The target was dihydropteroate synthase from Acidithiobacillaceae, an enzyme of folate synthesis.

Target sequence: MTVTLNCNGRPLYLGRPCVMGILNVTPDSFSDGGTYIRPELAVMRARQIWESGGDLIDIGAESTRPGAPAVSESEEMDRLLPVVEAVLAAVPLPVSIDTYKAKVMREAWSLGAGLMNDVTALQGDRQSLAMAAELDIPVCLMHMRGTPRNMQTNTRYDDVLGEVTHFFRERMAVCATAGIRREQLLLDPGLGFAKDLQGNCRLLRELDAIQSLGLPIVVGASRKSMIGELSGVALAAQRLAGSIAAALWAVAHGAQVLRVHDVAETVQAIKVWTGIQEQGAEKPLREVP

Starting design: MALLIRLFKELYQELKAKHDKDNGDGDNDEKFNNRYKELIRIFLKEDGYSDEEIEEAIKQVFS

Structure prediction before any mutation:
């Protein structure tokens, strides 16, 4: 497994669990004078992520929630690119782009973004495979049945783990044929994307079967409905404790990257978890936090 | 919260400098500050803070 990813000149070290901070670009939350505030708010979030100990930032300008309307390519770029430029100027972290559109990723890459987080696993745009090979950019392949607009209309699986692992093997083969190096790839089981509670829990419980594919695993459980269903906490913003529990479960079962809203709290939890593992070892620790 | 309060103070100074350059002191300062307080509220609500915590943070940003 690759220990360090080159994210367009910004290294991401995978030798320990990484925290990916979520940065959602607002469509126009401040209508009076709006456009200059969007990059400034994003920089503030990016600085929070960086100073809290996050390892990379995932920026998205199009919702992937069930039923979300599509955003045009030009509208996505208008929202996204000023934010990406401002964030890259303000913090030294690798920047991941949550998009399936090849032109959006190429434009963001030209500004310095260095990882493509594609919920369609390079299926949503005919040009994505060639683009990812050409740019030699890291790509996170996520499993999703259907699209964000329709994915929750069929969440029944005969064997969700078997389908997800089969999907990854097929996508890895397609990527290899397109000239994408294995070292460019990360895998995300897509918790909450076309899955019910039982499917989400099965994927987390048996995450090591996905780990056996030999690529870094990205897990995003933060604040999701499955946390609310298991914990009884209805408000997403109040699901911190459950989100940390899911993140630590994922780390214990082989996840390399945790996609979270609550960076400082997740970083603290991972430090404690890691410290317990290392301080309890019979041999001296080599890298103590 | 301490980090966010510091970051809000820094952003406030940047945006206030632009505002003062365009308008100078006066009635627009109250409108500008009220808009900034609402920005803080929206930002911190997304992070899950209570209304009480948010209002205390606002007091600290403007202290």

This 63-residue minibinder laid two helices against a mostly helical patch of the target. On the binder's first helix, L3, L4, L7, F8 and L11 covered the target's E40, M44, R47, Q48 and E51, while the binder's R6 and E10 formed salt bridges with target E51 and R47. On the second helix, binder L39, I42 and F43 rested against the target's F30, L41, M44 and R45, and binder E46 and D47 both paired with R45. All structures and binding outcomes here were computational estimates, and none was measured.

## Variant 1: Y49->K

The modelled interface after Y49->K was plausibly more stable. Neither the tyrosine nor the lysine at this binder loop position made a lasting contact with the target, so the contacts did not explain the gain. The substitution was carried forward.

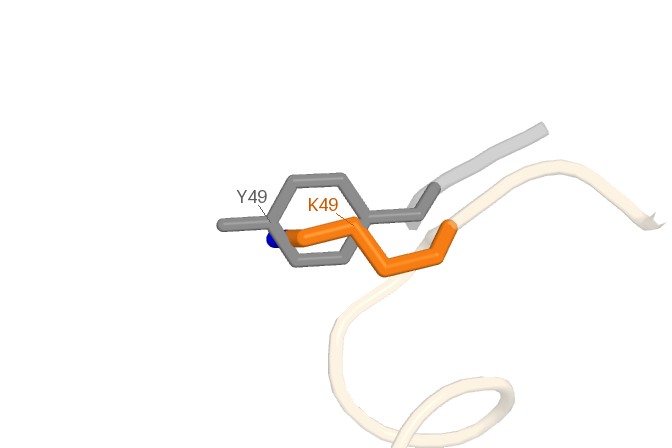
Y49->K, with no target residue near enough to draw; close-ups show the old side chain in gray, the new one in orange and target residues in blue. Each close-up shows one of several predicted models, with close polar atoms joined by dashes; the text follows the consensus of the predictions, so the two can differ.

## Variant 2: E38->Q, F43->Y, E46->M

This variant was predicted to bind about as tightly as the best design so far. On the binder's second helix, Q38 lost the glutamate's contact with target F30. Y43 kept the phenylalanine's packing on target M44 and R45, added L41 and hydrogen-bonded to Q48. M46 traded a salt bridge with target R45 and a backbone hydrogen bond to R223 for packing on T26 and F30. Gains and losses may have cancelled, and the substitutions were not kept.

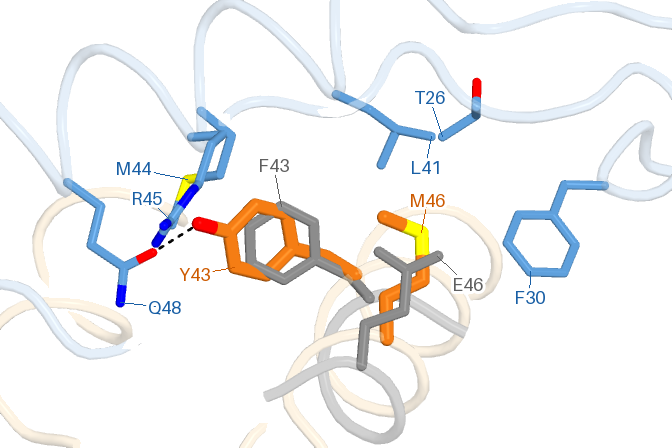
F43->Y and E46->M with target T26, F30, L41, M44, R45 and Q48.

## Variant 3: I42->K, F43->D, D47->Y

The variant with these substitutions was predicted to bind far worse. It could not be placed reliably on the target. Previously, binder I42 had grazed target F30, F43 had packed on M44 and R45, and D47 had paired with R45 and hydrogen-bonded to Q48. Putting charges in place of hydrophobic side chains probably disrupted this face of the second helix, though no single substitution could be blamed. All were discarded.

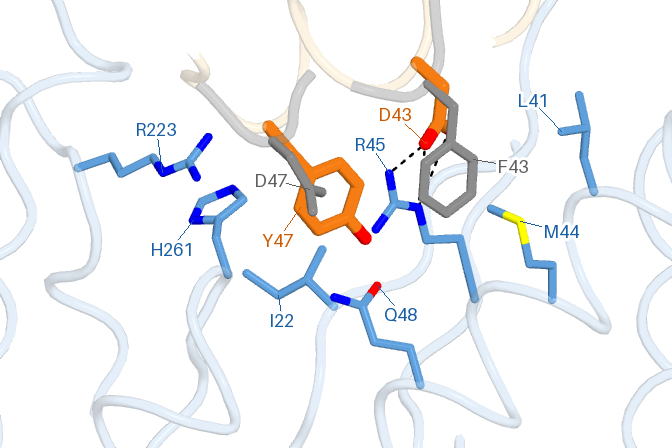
D47->Y and F43->D with target I22, L41, M44, R45, Q48, R223 and H261.

## Variant 4: F43->N, D47->N, G48->F

The modelled interface after these substitutions was plausibly far less stable. No dependable binding arrangement emerged. The asparagines removed both the binder's ring against target M44 and its charge at position 47, opposite R45. The phenylalanine added bulk to a binder loop where glycine had only brushed target A237. Any of these could have contributed, and none was kept.

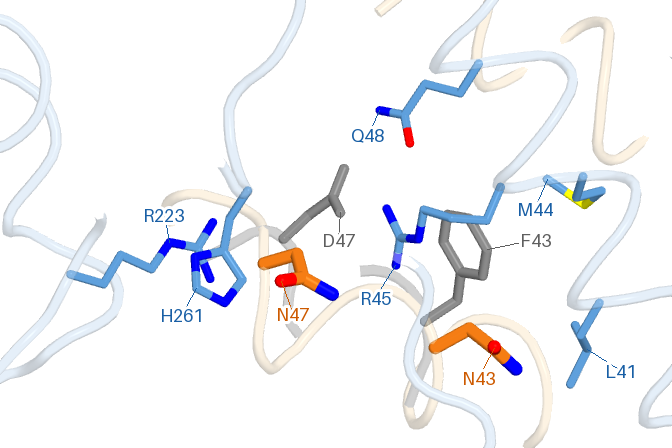
F43->N and D47->N, laid onto the earlier design's pose, with target L41, M44, R45, Q48, R223 and H261.

## Variant 5: R6->Q

The R6->Q variant was predicted to bind less tightly than the best design so far. On the binder's first helix, R6 had formed a salt bridge with target E51, despite lying near the positive R47. Glutamine held no lasting contact, which suggested that the salt bridge was worth more than relief from that repulsion. R6 stayed.

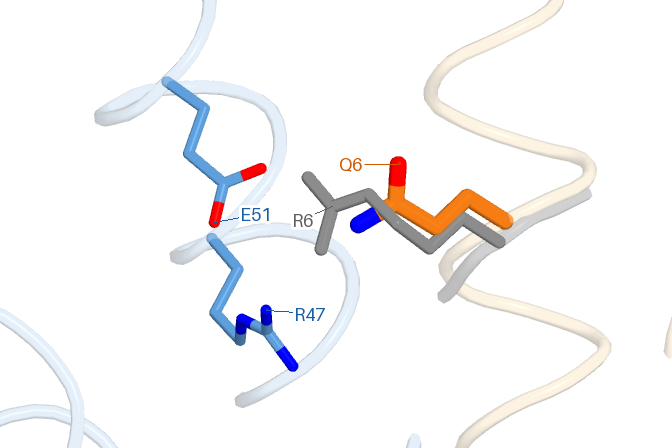
R6->Q with target R47 and E51.

## Variant 6: R6->S

The R6->S variant was expected to bind worse. Serine, short and neutral, also lost the salt bridge with target E51. As with glutamine, binder L3 lost its packing on target Q48. The result supported a need for a long, positive side chain at position 6, and the serine was dropped.

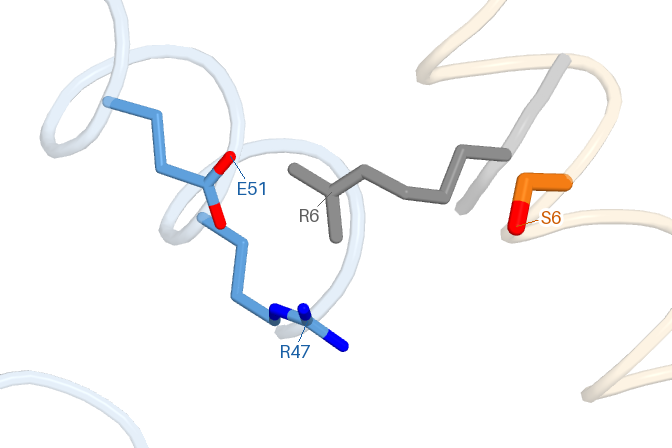
R6->S with target R47 and E51.

## Variant 7: F8->V, E46->D

The predicted interface after F8->V and E46->D was plausibly less stable. Both substitutions shortened a binder side chain. V8 no longer reached target M44, and neighbouring L7 lost that contact too. D46 kept its charge but lost the salt bridge with target R45 and only skimmed R223. New contacts elsewhere, including binder Y36 on M44, apparently did not compensate. The two effects could not be separated, and neither substitution was kept.

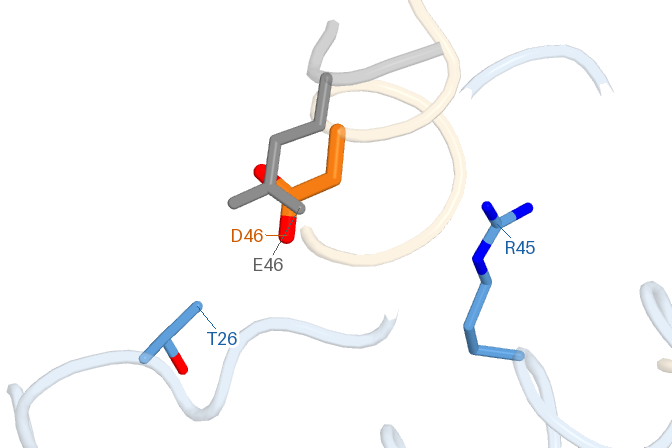
E46->D with target T26 and R45.

## Variant 8: R6->K, L7->Q

This variant was predicted to bind less tightly than the best design so far. Binder K6 kept the positive charge but did not hold the salt bridge with target E51. Binder L7 had packed on target M44 and R47, whereas the polar Q7 only grazed M44. The binder shifted, its L3 and L4 lost their contacts, and its E46 gained a hydrogen bond to target N24. The first helix seemed to have lost its seating through one or both substitutions, and the pair was discarded.

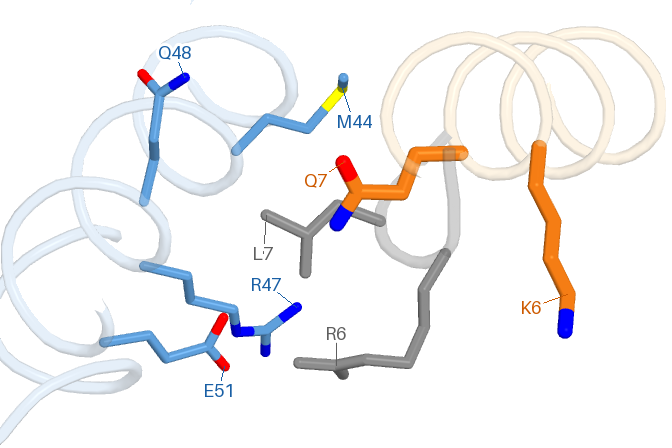
L7->Q and R6->K with target M44, R47, Q48 and E51.

## Variant 9: L3->T

The L3->T variant was expected to bind worse. Near the start of the binder's first helix, leucine had packed on target Q48 and E51, while threonine barely reached E51. Polar side chains like these also offer nonpolar carbon stems, which threonine was probably too short to cover. L3 was retained.

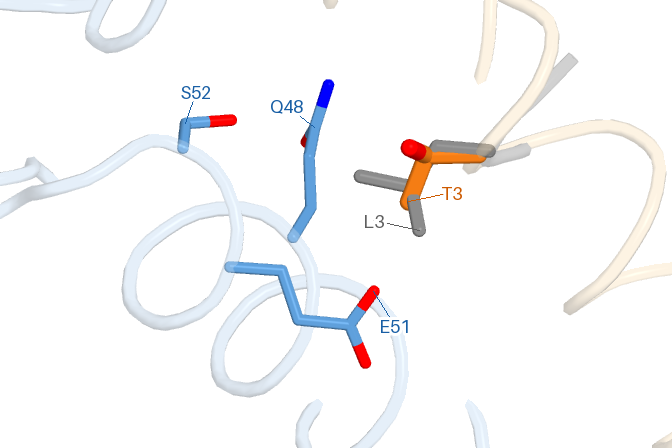
L3->T with target Q48, E51 and S52.

## Variant 10: L11->Y

The modelled interface after L11->Y was plausibly more stable. The leucine on the binder's first helix had packed on target E40 and M44, and tyrosine extended this to V43 and R47. Binder E14 replaced E10 as the salt-bridge partner of R47, and binder L39 and I42 gained packing on target E40 and L41. The longer side chain probably covered surface that leucine had left open. Y11 was carried forward.

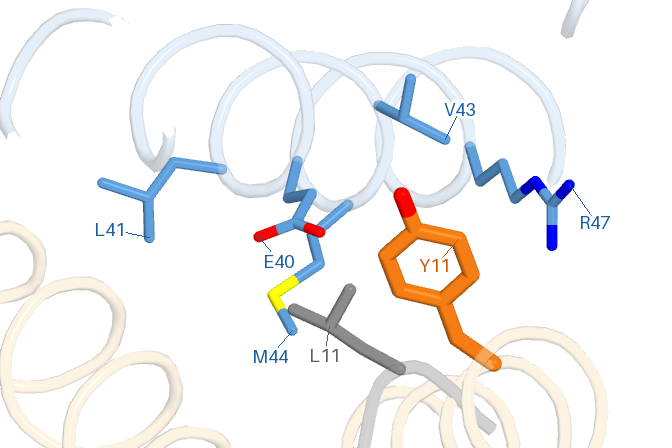
L11->Y with target E40, L41, V43, M44 and R47.

## Variant 11: L3->K, L4->F, L39->Y

This variant was predicted to bind far less tightly than the best design so far. Its position on the target could not be established. Binder L3 had packed on target E51, L4 on Q48, and L39 on E40, L41 and M44. The new rings may have crowded sites suited to leucine, but the lysine could also have contributed. The leucines stayed.

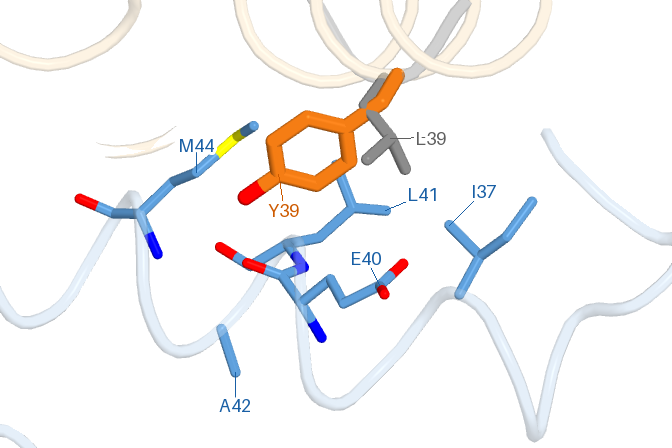
L39->Y, laid onto the earlier design's pose, with target I37, E40, L41, A42 and M44.

## Variant 12: R35->H, Y36->F

The variant with R35->H and Y36->F was predicted to bind better. On the binder's second helix, R35 had rested on the target's Y36, whereas H35 packed on target I37 and hydrogen-bonded to E40. The binder's own Y36 had touched target M44, but F36 made no lasting contact. Histidine's compact, polar ring offered a possible explanation, although neither substitution was tested alone. Both were carried forward.

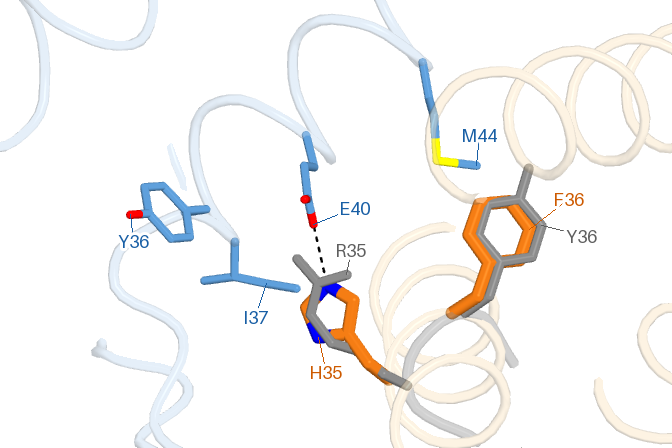
R35->H and Y36->F with target Y36, I37, E40 and M44.

## Variant 13: F43->L

The modelled interface after F43->L was plausibly far less stable. Binder F43 had packed on target M44 and R45, and with leucine no reliable placement was found. Hydrophobicity alone seemed insufficient here, perhaps because a flat ring lies against methionine and arginine better than a smaller, branched side chain does. F43 was retained.

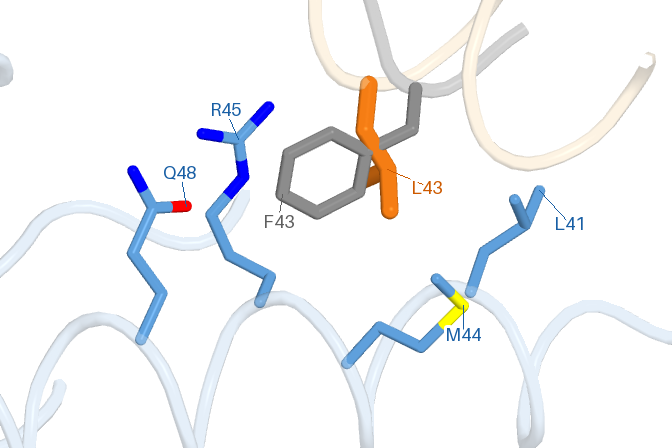
F43->L with target L41, M44, R45 and Q48.

## Variant 14: Y11->R

The Y11->R variant was predicted to bind about as tightly as the best design so far. Binder R11 exchanged tyrosine's packing on target E40, V43 and M44 for a salt bridge with E40. It also sat near the like-charged target R47, and binder H35 lost its hydrogen bond to E40. Position 11 thus appeared to accept long side chains of different chemistry. Y11 stayed.

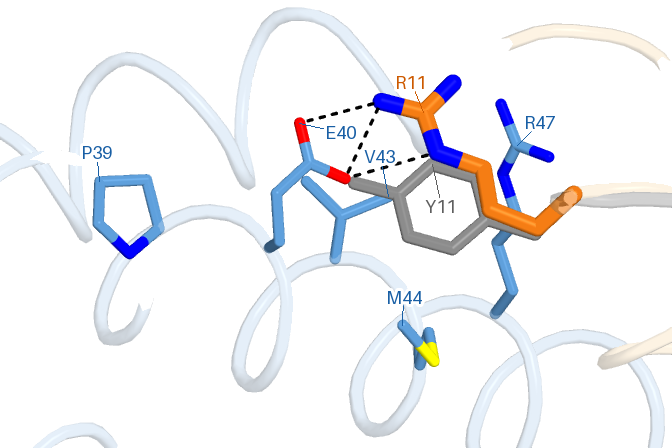
Y11->R with target P39, E40, V43, M44 and R47.

## Variant 15: L39->F, I42->E

The variant with L39->F and I42->E was expected to bind far worse. The binder shifted, and its F39 kept target I37 and L41 but exchanged E40 and M44 for P27 and F30. Binder E42 lost isoleucine's packing on target F30 and L41 and only brushed D28 and S29, while H35 lost its hydrogen bond to E40. Extra bulk at 39, a charge facing a hydrophobic patch at 42, or both may have displaced the helix. Neither was kept.

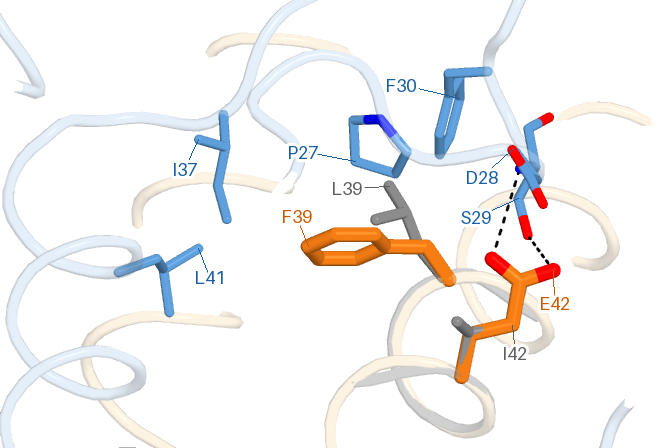
L39->F and I42->E, with the old binder laid onto the new pose, beside target P27, D28, S29, F30, I37 and L41.

## Variant 16: F43->W

The predicted interface after F43->W was plausibly far less stable. No trustworthy placement remained to compare with binder F43's packing on target M44 and R45. Tryptophan is aromatic, but its double ring was probably too large. Together with the leucine and tyrosine variants, this suggested a site sized for a single ring. F43 stayed.

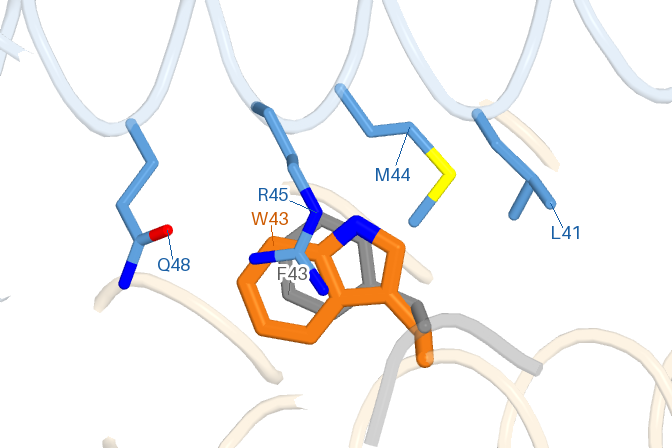
F43->W with target L41, M44, R45 and Q48.

## Variant 17: N28->G, D47->E, Q60->E

This variant was predicted to bind more tightly than the best design so far. Binder positions 28, in a loop, and 60, on the third helix, had no lasting target contact before or after. Binder E47 hydrogen-bonded to target Q48 in place of the aspartate's salt bridge with R45. Binder F43 gained packing on Q48, while E46 also lost its salt bridge with R45. Closer engagement of Q48 may have helped, but no substitution was isolated. All were kept.

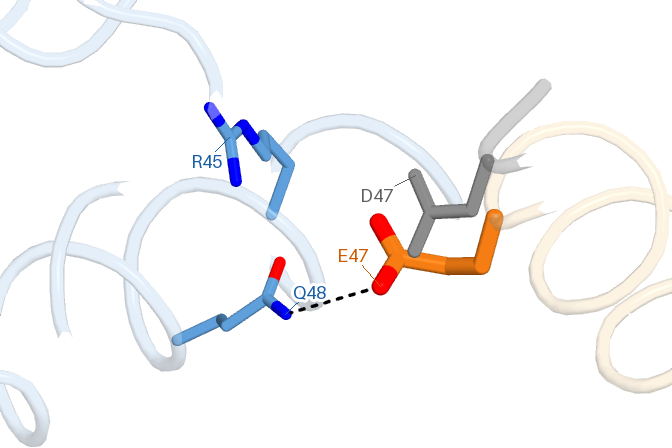
D47->E with target R45 and Q48.

## The final design

Variant 17 was the best design overall, with a confidently modelled interface and far better predicted binding than the start. It carried L11->Y, N28->G, R35->H, Y36->F, D47->E, Y49->K and Q60->E.

Final sequence: MALLIRLFKEYYQELKAKHDKDNGDGDGDEKFNNHFKELIRIFLKEEGKSDEEIEEAIKEVFS

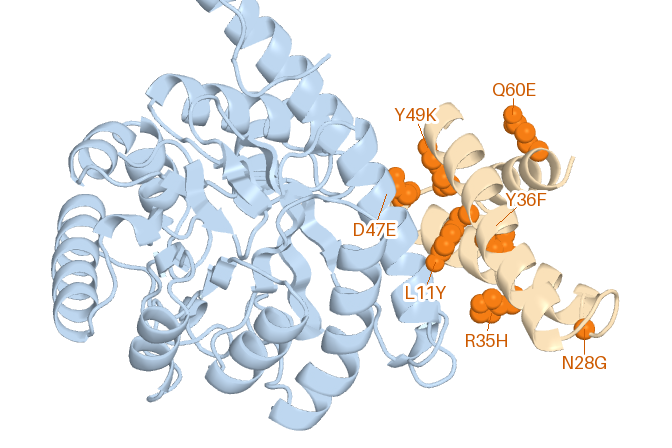
The final complex, with the target in pale blue, the binder in pale orange and side chains that differ from the start as orange spheres.

The predictions favored two helices covering the target from I37 to E51, centred on M44. On the binder's first helix, they favored leucine at 3 and arginine at 6 against target E51, and a long side chain at 11 near E40, with tyrosine and arginine doing about equally well. L4, L7 and F8 supplied hydrophobic packing on target M44 and Q48, though they were changed only in combinations.

On the second helix, the predictions favored phenylalanine at 43 against target L41, M44, R45 and Q48, with tyrosine tolerated in one combination. Binder L39 and I42 covered target I37, L41 and F30. At the edges, the favored design used H35 and E47 to hydrogen-bond to target E40 and Q48, and did without salt bridges to R45.

The predictions weighed against leucine or tryptophan at binder position 43, threonine at 3, and glutamine or serine at 6. Less conclusively, they disfavored combinations that put aromatic bulk at 39, charge at 42, small polar residues at 43, glutamine at 7 or valine at 8.